A histidine on a helix of the target, an ATPase from Alphaproteobacteria, sits among four side chains of the starting nanobody. All structures here are modelled, and each effect on binding comes from a calculation rather than an experiment.

Target: MRANMQNGTLIKTIFLKATPEKVWSYLTEADKLGEWFHPAKENLKAGSSYALKSASEPDPDCKLCWGEVLKANPFDLLIYSFTHDHLAGHETTVRWDLAPVHGGTQLVMTHSGLEEAADPLGMLASHDAGWDKHFGQLREALT

Starting binder: EVQLVESGGGLVQAGGSLRLSCVASGIIDLGNMIAWYRQPPGNERDWVATIVFTYTNYADSVKGRFTVSRDNAKNTLYLQMNSLEPEDTATYYCWDYLESIWGQGTLVTVSS

Folding the sequences together gives this model.
């Protein structure tokens, strides 16, 4: 049976010049998330809700995306549900797999559930482009 | 450089209409997610409407009264607001998902 990756699941593999511990801190710590993605109010913690918010004035409390942290195995695996207003509350899942590689980190992001949204191509294309931009910022933050 | 500039705000009586414009510049792709938010005086910024390609979606409070559209030739996003209520009084902002940027806002005041 073939892997079901081509059914509207985004999979991105990037290699970072930072340890898995440092990469993990950038995926889970409130202020570090703001350096490449969006800041959180609190660090992401397994079993808790989270919200990422605008870093910009005039409203730094405006929620941009939110969900629940479903699993957090430090330096190894982070899974959270993910939605925002543009998804109309439609729940998706973002999974982060970390592995050490030659003193750095292989980071694999899997974002599933977008194909089931109201405009599947629009959601896939928009999030594909958005993740590429955020990963560029993540690479810069970790140098 | 990437900018979003809103215009078209003003004073209007309840039941009236206004059309807001958001002009995008730089490399903004209007085919991505672009949205309208509003911030009532003294309150948090709330989502109003989103357009992604041809799909549009609206907050419950504005469904049936507000319509978002775009004109690719003018690189402009519009918000047509009909049957305005005093509760619609706010500064209206457009927001681009990909660049994560806000415009400067345009004030709409709806008098009763």
């Amino acid at each position: 049976m073939r892997a079901n990756m081509q059914n509207g699941t985004l999979i991105k593999t990037i290699f970072l010049k930072a340890t898995p511990e440092k990469v993990w801190s950038y995926l889970t710590e409130a202020d570090k998330l703001g350096e490449w993605f969006h800041p959180a109010k609190e660090n992401l913690k397994a079993g808790s809700s989270y919200a990422l918010k605008s870093a910009s004035e005039p409203d730094p409390d405006c929620k941009l995306c939110w969900g629940e942290v479903l699993k957090a195995n430090p330096f190894d695996l982070l899974i959270y549900s993910f939605t925002h207003d543009h998804l109309a509350g439609h729940e998706t899942t973002v999974r982060w797999d970390l592995a050490p590689v030659h003193g750095g980190t292989q980071l694999v992001m899997t974002h599933s559930g977008l194909e089931e949204a109201a405009d599947p191509l629009g959601m896939l294309a928009s999030h594909d482009a958005g993740w590429d931009k955020h990963f560029g910022q993540l690479r810069e933050a970790l140098t | 450089e990437v900018q979003l500039v809103e215009s078209g705000g003003g004073l209007v009586q309840a039941g009236g209409s206004l059309r807001l414009s958001c002009v995008a510049s730089g490399i903004i792709d209007l085919g991505n997610m672009i949205a309208w938010y509003r911030q009532p005086p003294g309150n948090e910024r709330d989502w109003v409407a989103t357009i992604v390609f041809t799909y549009t979606n609206y907050a419950d409070s504005v469904k049936g009264r507000f319509t978002v559209s775009r004109d690719n030739a003018k690189n402009t996003l519009y918000l047509q607001m009909n049957s305005l209520e005093p509760e619609d009084t706010a500064t209206y902002y457009c927001w681009d998902y990909l660049e994560s940027i806000w415009g400067q806002g345009t004030l709409v005041t709806v008098s009763s």

Numbering runs sequentially along each chain, not by an antibody scheme. The histidine is target His86, and its binder neighbours are Met33, Tyr37, Thr50 and Trp95. Each variant is made from the parent sequence, the best binder so far, and compared with it.

## Variant 1

Met33His changes a CDR1 residue lying against target His84, His86, Met123 and Ser126; Leu98Gln changes a CDR3 contact with target Ala129 and Lys133. The pair greatly weakens predicted affinity. No reliable complex emerges, perhaps because both sites prefer nonpolar partners.

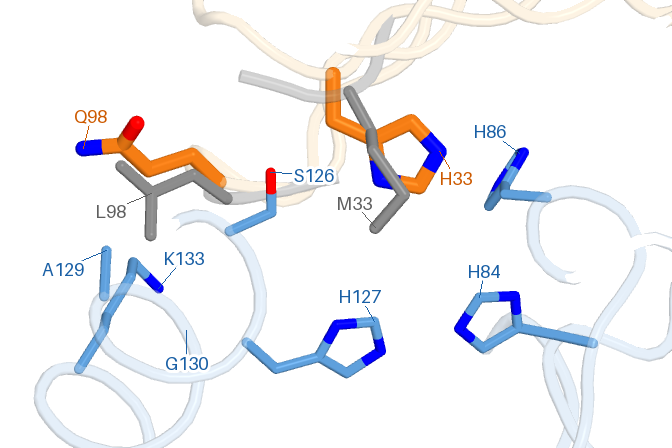
Met33His and Leu98Gln overlaid on the parent pose near target His86 and Lys133, with old side chains gray, new ones orange and target residues blue. The close-ups each come from a single predicted structure, whose polar contacts are dashed; a bond that most other predictions lack is treated as absent in the text.

## Variant 2

Phe53Asn removes a CDR2 ring from target Leu121 and Gly122, while Glu99Asp shortens a CDR3 residue grazing target Lys133. Compared with the parent sequence, they produce far looser modelled binding. The binder's placement is uncertain; lost hydrophobic contact is a plausible cause.

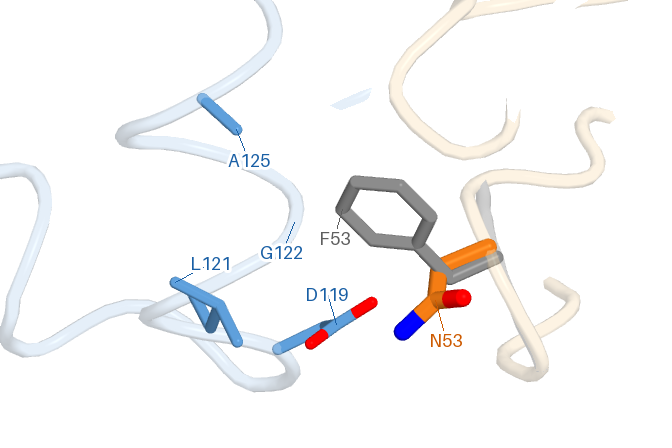
Phe53Asn overlaid on the parent pose beside target Leu121 and Gly122.

## Variant 3

In CDR1, Asn32Thr alters a faint contact with target Ser126, and Met33Tyr replaces the methionine against target His86 and Met123. Predicted affinity goes down sharply. There is no dependable pose to inspect, but a rigid ring may fit poorly where flexible methionine sits.

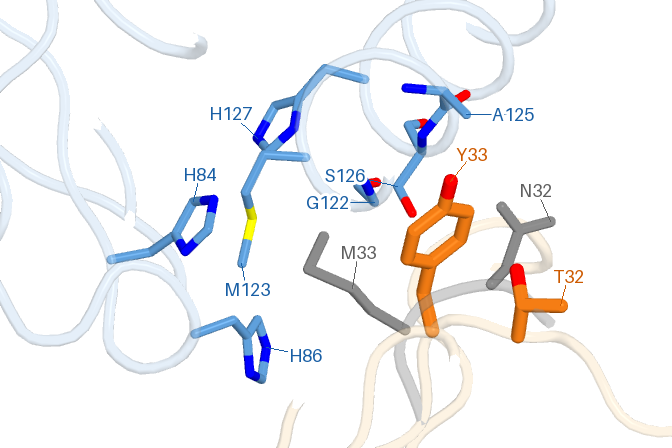
Asn32Thr and Met33Tyr on the parent pose, with target His86, Met123 and Ser126.

## Variant 4

Leu98Asn replaces the leucine on target Ala129 and Lys133, and Glu99Trp the glutamate skimming that lysine. This mutant should bind less avidly than the parent sequence. Trp99 rests against target Lys133, but Asn98 only brushes the helix, suggesting that the added ring cannot make up for the leucine.

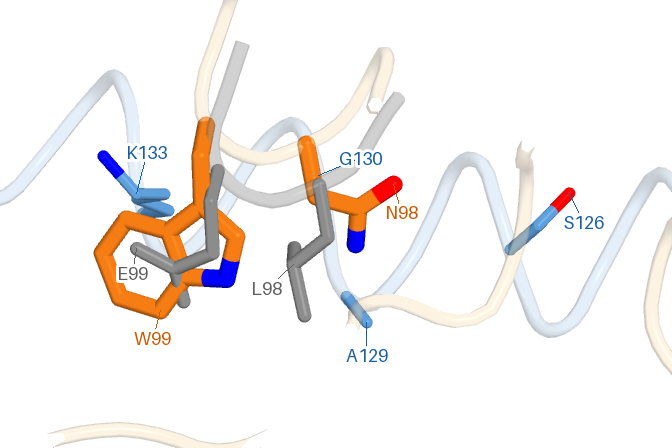
Leu98Asn and Glu99Trp beside target Ala129 and Lys133.

## Variant 5

Phe53Arg puts a charge at the contact with target Leu121 and Gly122, alongside Glu99Asp near target Lys133. As far as predicted binding goes, the pair is detrimental. The binder shifts, leaving Arg53 just grazing target Ala129. Binder Asp29 and Arg45 gain salt bridges to target Lys133 and Asp59, respectively, which apparently do not offset losses such as binder Tyr37's packing against target His86.

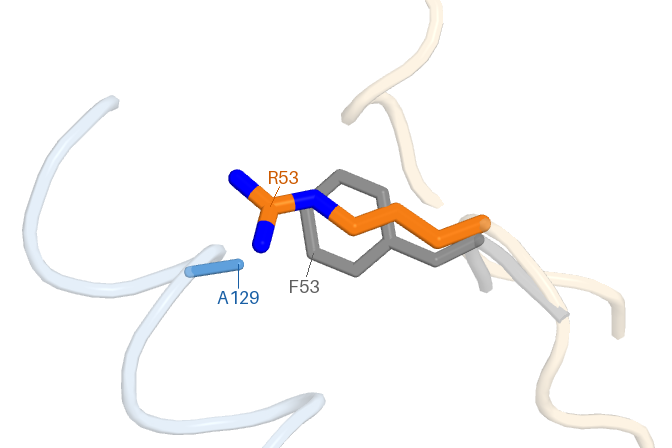
Phe53Arg near target Ala129, with the parent binder overlaid on the new pose.

## Variant 6

Phe53Gln and Tyr55Val remove two CDR2 rings, the first from target Leu121 and Gly122, the second from target loop residues Ala118 and Asp119. The computed effect on binding is unfavorable. Gln53 makes only glancing contacts and Val55 retains just target Asp119, so reduced surface coverage is a likely reason.

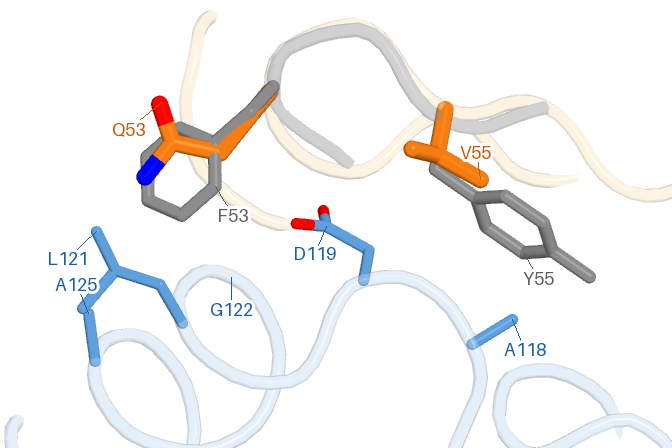
Phe53Gln and Tyr55Val with target Ala118, Asp119 and Leu121.

## Variant 7

Asn32Arg lengthens a residue barely reaching target Ser126, and Phe53Thr shrinks the one on target Leu121 and Gly122. Together they weaken predicted affinity. Arg32 finds no stable partner, and binder Trp95 leaves target His86. Thr53 hydrogen-bonds to target Asp119, seemingly too little compensation.

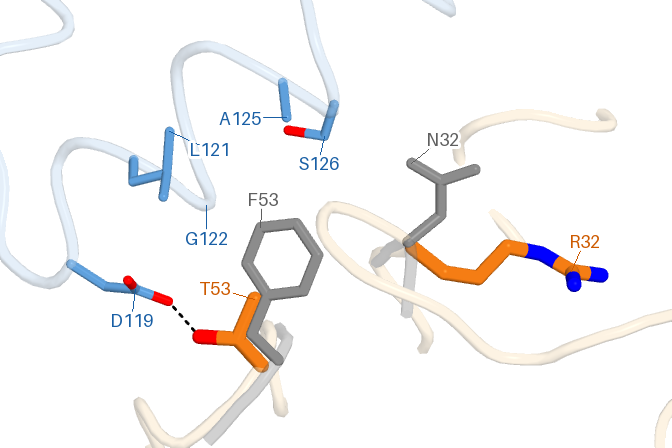
Asn32Arg and Phe53Thr with target Asp119, Leu121 and Ser126.

## Variant 8

Ala35Tyr enlarges a CDR1 residue just touching target His86. Tyr97Phe removes a hydroxyl from a CDR3 ring skimming target Ser126, His127 and Gly130. Relative to the parent sequence, modelled binding is much looser. No trustworthy arrangement is found; tyrosine at position 35 may crowd the target histidine.

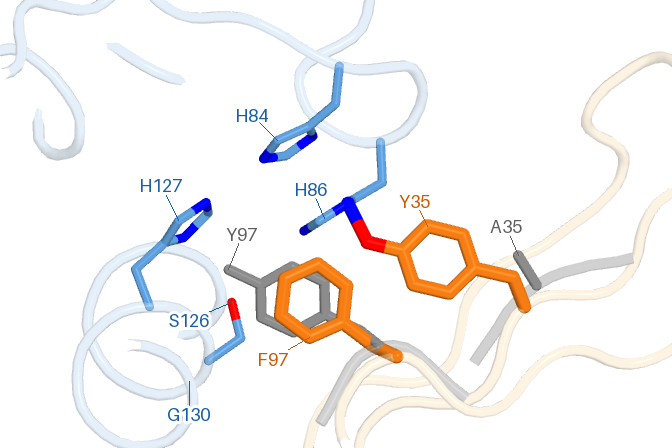
Ala35Tyr and Tyr97Phe near target His86, Ser126 and His127.

## Variant 9

Tyr97Phe, at the light contact with target Ser126, His127 and Gly130, now accompanies Glu99Gly, which removes the side chain grazing target Lys133. Predicted affinity goes up, and both substitutions enter the parent sequence.

Phe97 settles against target Ser126 and His127, and the backbones of binder Leu98 and Gly99 hydrogen-bond to target Lys133, although binder Phe53 and Trp95 lose some packing. The less polar ring may seat more closely, while glycine may let the loop turn toward the lysine. In hindsight, Ala35Tyr is the likelier liability in variant 8.

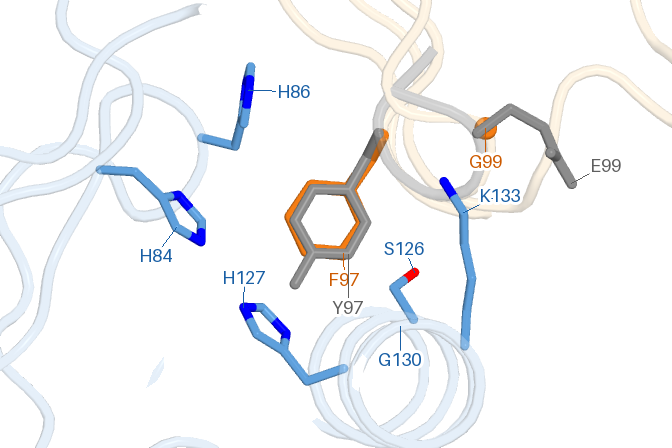
Tyr97Phe and Glu99Gly with target Ser126, His127 and Lys133.

## Variant 10

Phe97Leu replaces the ring on target Ser126 and His127; Ser100Asp adds a charge where CDR3 brushes target His38, Lys133 and His134. The mutant should bind far less avidly than its parent. Leu97 moves to target Leu64, His84 and His86, and Asp100 hydrogen-bonds to target Ser54 and the Ala55 backbone. This rearrangement may disturb the core, since binder Met33 and Tyr37 both lose contacts.

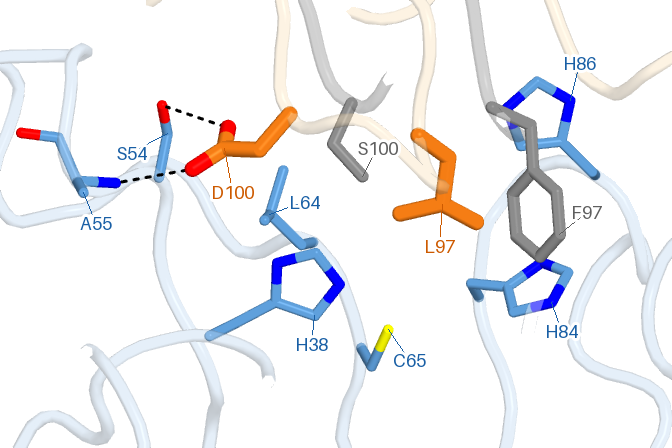
Phe97Leu and Ser100Asp with target Ser54, Leu64 and His86.

## Variant 11

Met33Ala truncates the side chain on target His86, Met123 and Ser126, and Tyr55Thr takes the ring off target Ala118 and Asp119. For predicted binding, this is strongly detrimental. The binder cannot be placed with confidence, possibly because two patches lose packing at once.

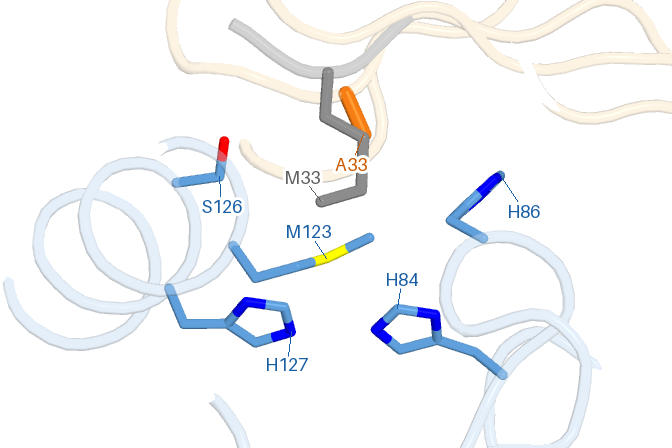
Met33Ala on the parent pose, among target His86, Met123 and Ser126.

## Variant 12

Thr50Lys replaces the CDR2 residue hydrogen-bonded to target His86, and Leu98Lys the leucine on target Ala129 and Lys133. The expected effect on binding is highly unfavorable. With no credible pose, reasons are tentative: Lys50 may be too long, and Lys98 may repel target Lys133.

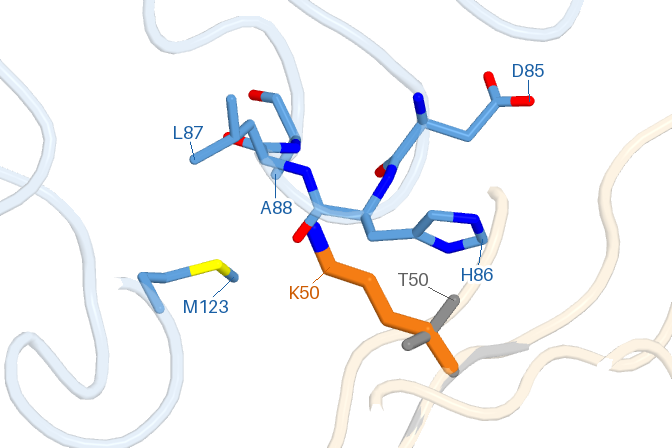
Thr50Lys on the parent pose beside target Asp85 and His86.

## Variant 13

Asn32Arg and Phe53Tyr alter two light contacts in the current parent, the first with target Ala125 and Ser126, the second with target Asp119 and Gly122. They severely weaken predicted affinity. The complex is poorly defined, and such faint original contacts do not explain so large a loss.

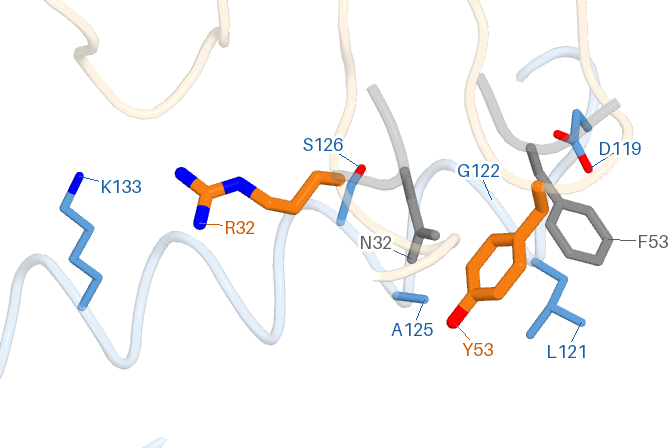
Asn32Arg and Phe53Tyr near target Asp119, Gly122 and Ser126.

## Variant 14

Tyr55Thr trims the residue on target Ala118 and Asp119, while Phe97Tyr restores the hydroxyl beside target Ser126 and His127. Against the parent sequence, they give far looser computed binding. Thr55 hydrogen-bonds to target Asp119, but Tyr97 scarcely reaches target His127. This fits the idea that the hydroxyl hinders seating, though neither substitution is isolated.

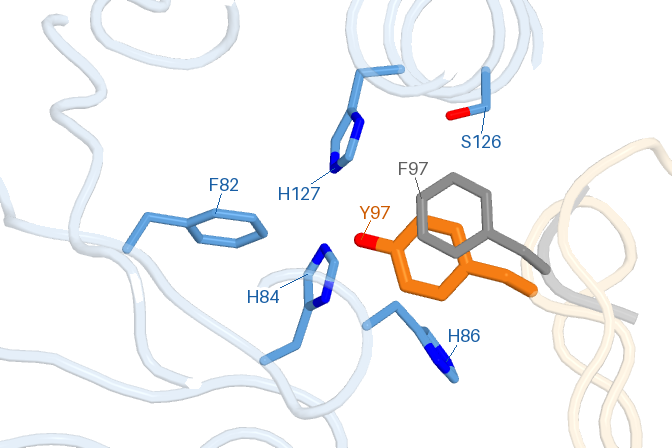
Phe97Tyr with target His84, Ser126 and His127.

## Variant 15

Asn32Gly removes a side chain brushing target Ala125 and Ser126, and Met33Ile introduces branching at the contact with target His86, Met123 and Ser126. Predicted affinity rises, and both substitutions are carried forward.

Ile33 keeps those partners, and binder Phe97 gains target His84, while binder Arg45 loses target Pro58. Isoleucine may fill the space with less flexibility to give up on binding, and glycine may help the backbone accommodate it.

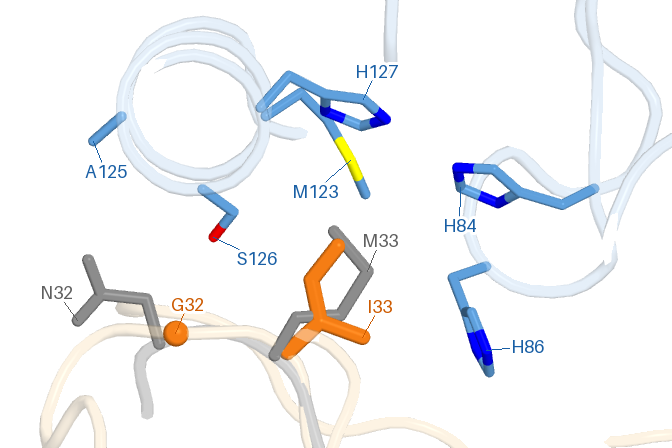
Asn32Gly and Met33Ile with target His86, Met123 and Ser126.

## Variant 16

Asp29Tyr changes a CDR1 residue with no lasting target contact, and Phe97Pro replaces the ring on target His84 and His127. This mutant should bind much less avidly than the parent sequence. Its docking is unresolved; proline removes the aromatic surface and may also distort CDR3.

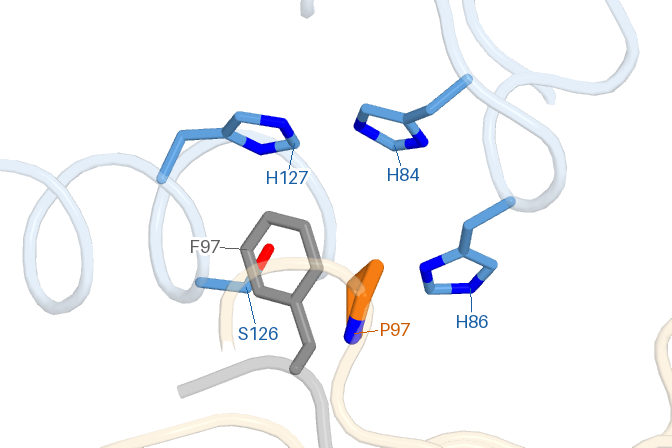
Phe97Pro near target His84 and His127.

## Variant 17

Ile33Val shortens the residue on target His86, Met123 and Ser126, and Phe53Leu replaces the ring now on target Asp119 and Leu121. As far as modelled binding goes, the pair is very detrimental. Leu53 still meets target Leu121, but Val33 keeps only target His86, suggesting that valine is too short to span the site.

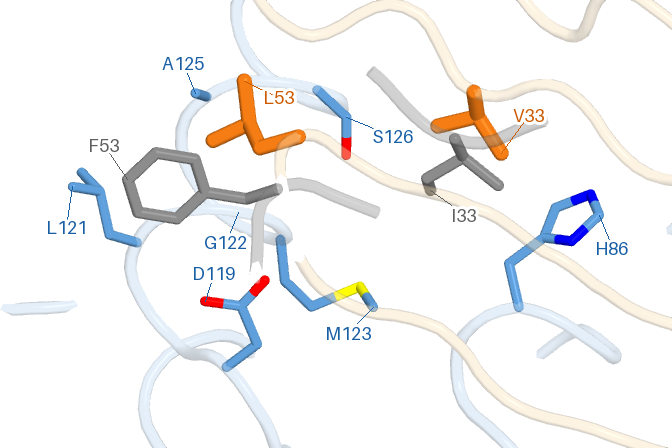
Ile33Val and Phe53Leu with target His86, Leu121 and Met123.

## What the predictions favor

The best design is variant 15, carrying Asn32Gly, Met33Ile, Tyr97Phe and Glu99Gly. It is predicted to bind far better than the starting nanobody, with moderate confidence in its interface.

Final binder: EVQLVESGGGLVQAGGSLRLSCVASGIIDLGGIIAWYRQPPGNERDWVATIVFTYTNYADSVKGRFTVSRDNAKNTLYLQMNSLEPEDTATYYCWDFLGSIWGQGTLVTVSS

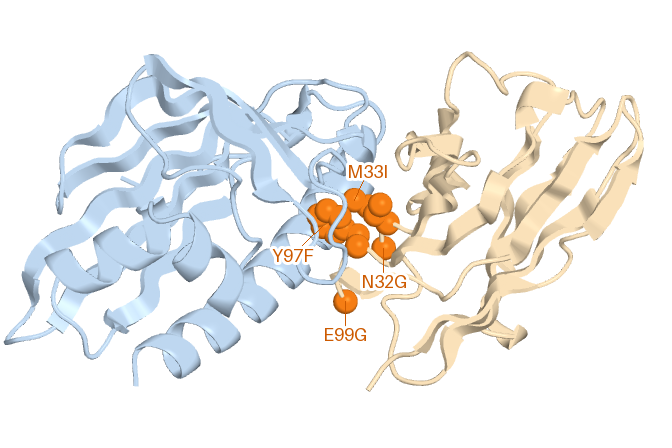
The final complex, with the target pale blue, the binder pale orange and side chains that differ from the start as orange spheres.

Because substitutions come in pairs, preferences at single positions are inferences. The predictions favor a nonpolar binder core: isoleucine at 33, long enough to bridge target His86, Met123 and Ser126, and phenylalanine at 97 against target His84 and His127. Binder Leu98 and Gly99 offer backbone hydrogen bonds to target Lys133, with the leucine also covering target Ala129.

Around this core, binder Thr50, Tyr37 and Trp102 hydrogen-bond to target His86, Asp85 and Ser54, respectively, though positions 37 and 102 are untested. In CDR2, the predictions favor keeping Phe53 and Tyr55 over target Ala118, Asp119 and Leu121.

They disfavor variants with short or aromatic side chains at binder position 33, bulk at 35, lysine at 50, polar residues at 53 or 98, smaller residues at 55, or tyrosine, leucine or proline at 97. In these models, a new salt bridge or side-chain hydrogen bond does not make up for lost nonpolar packing.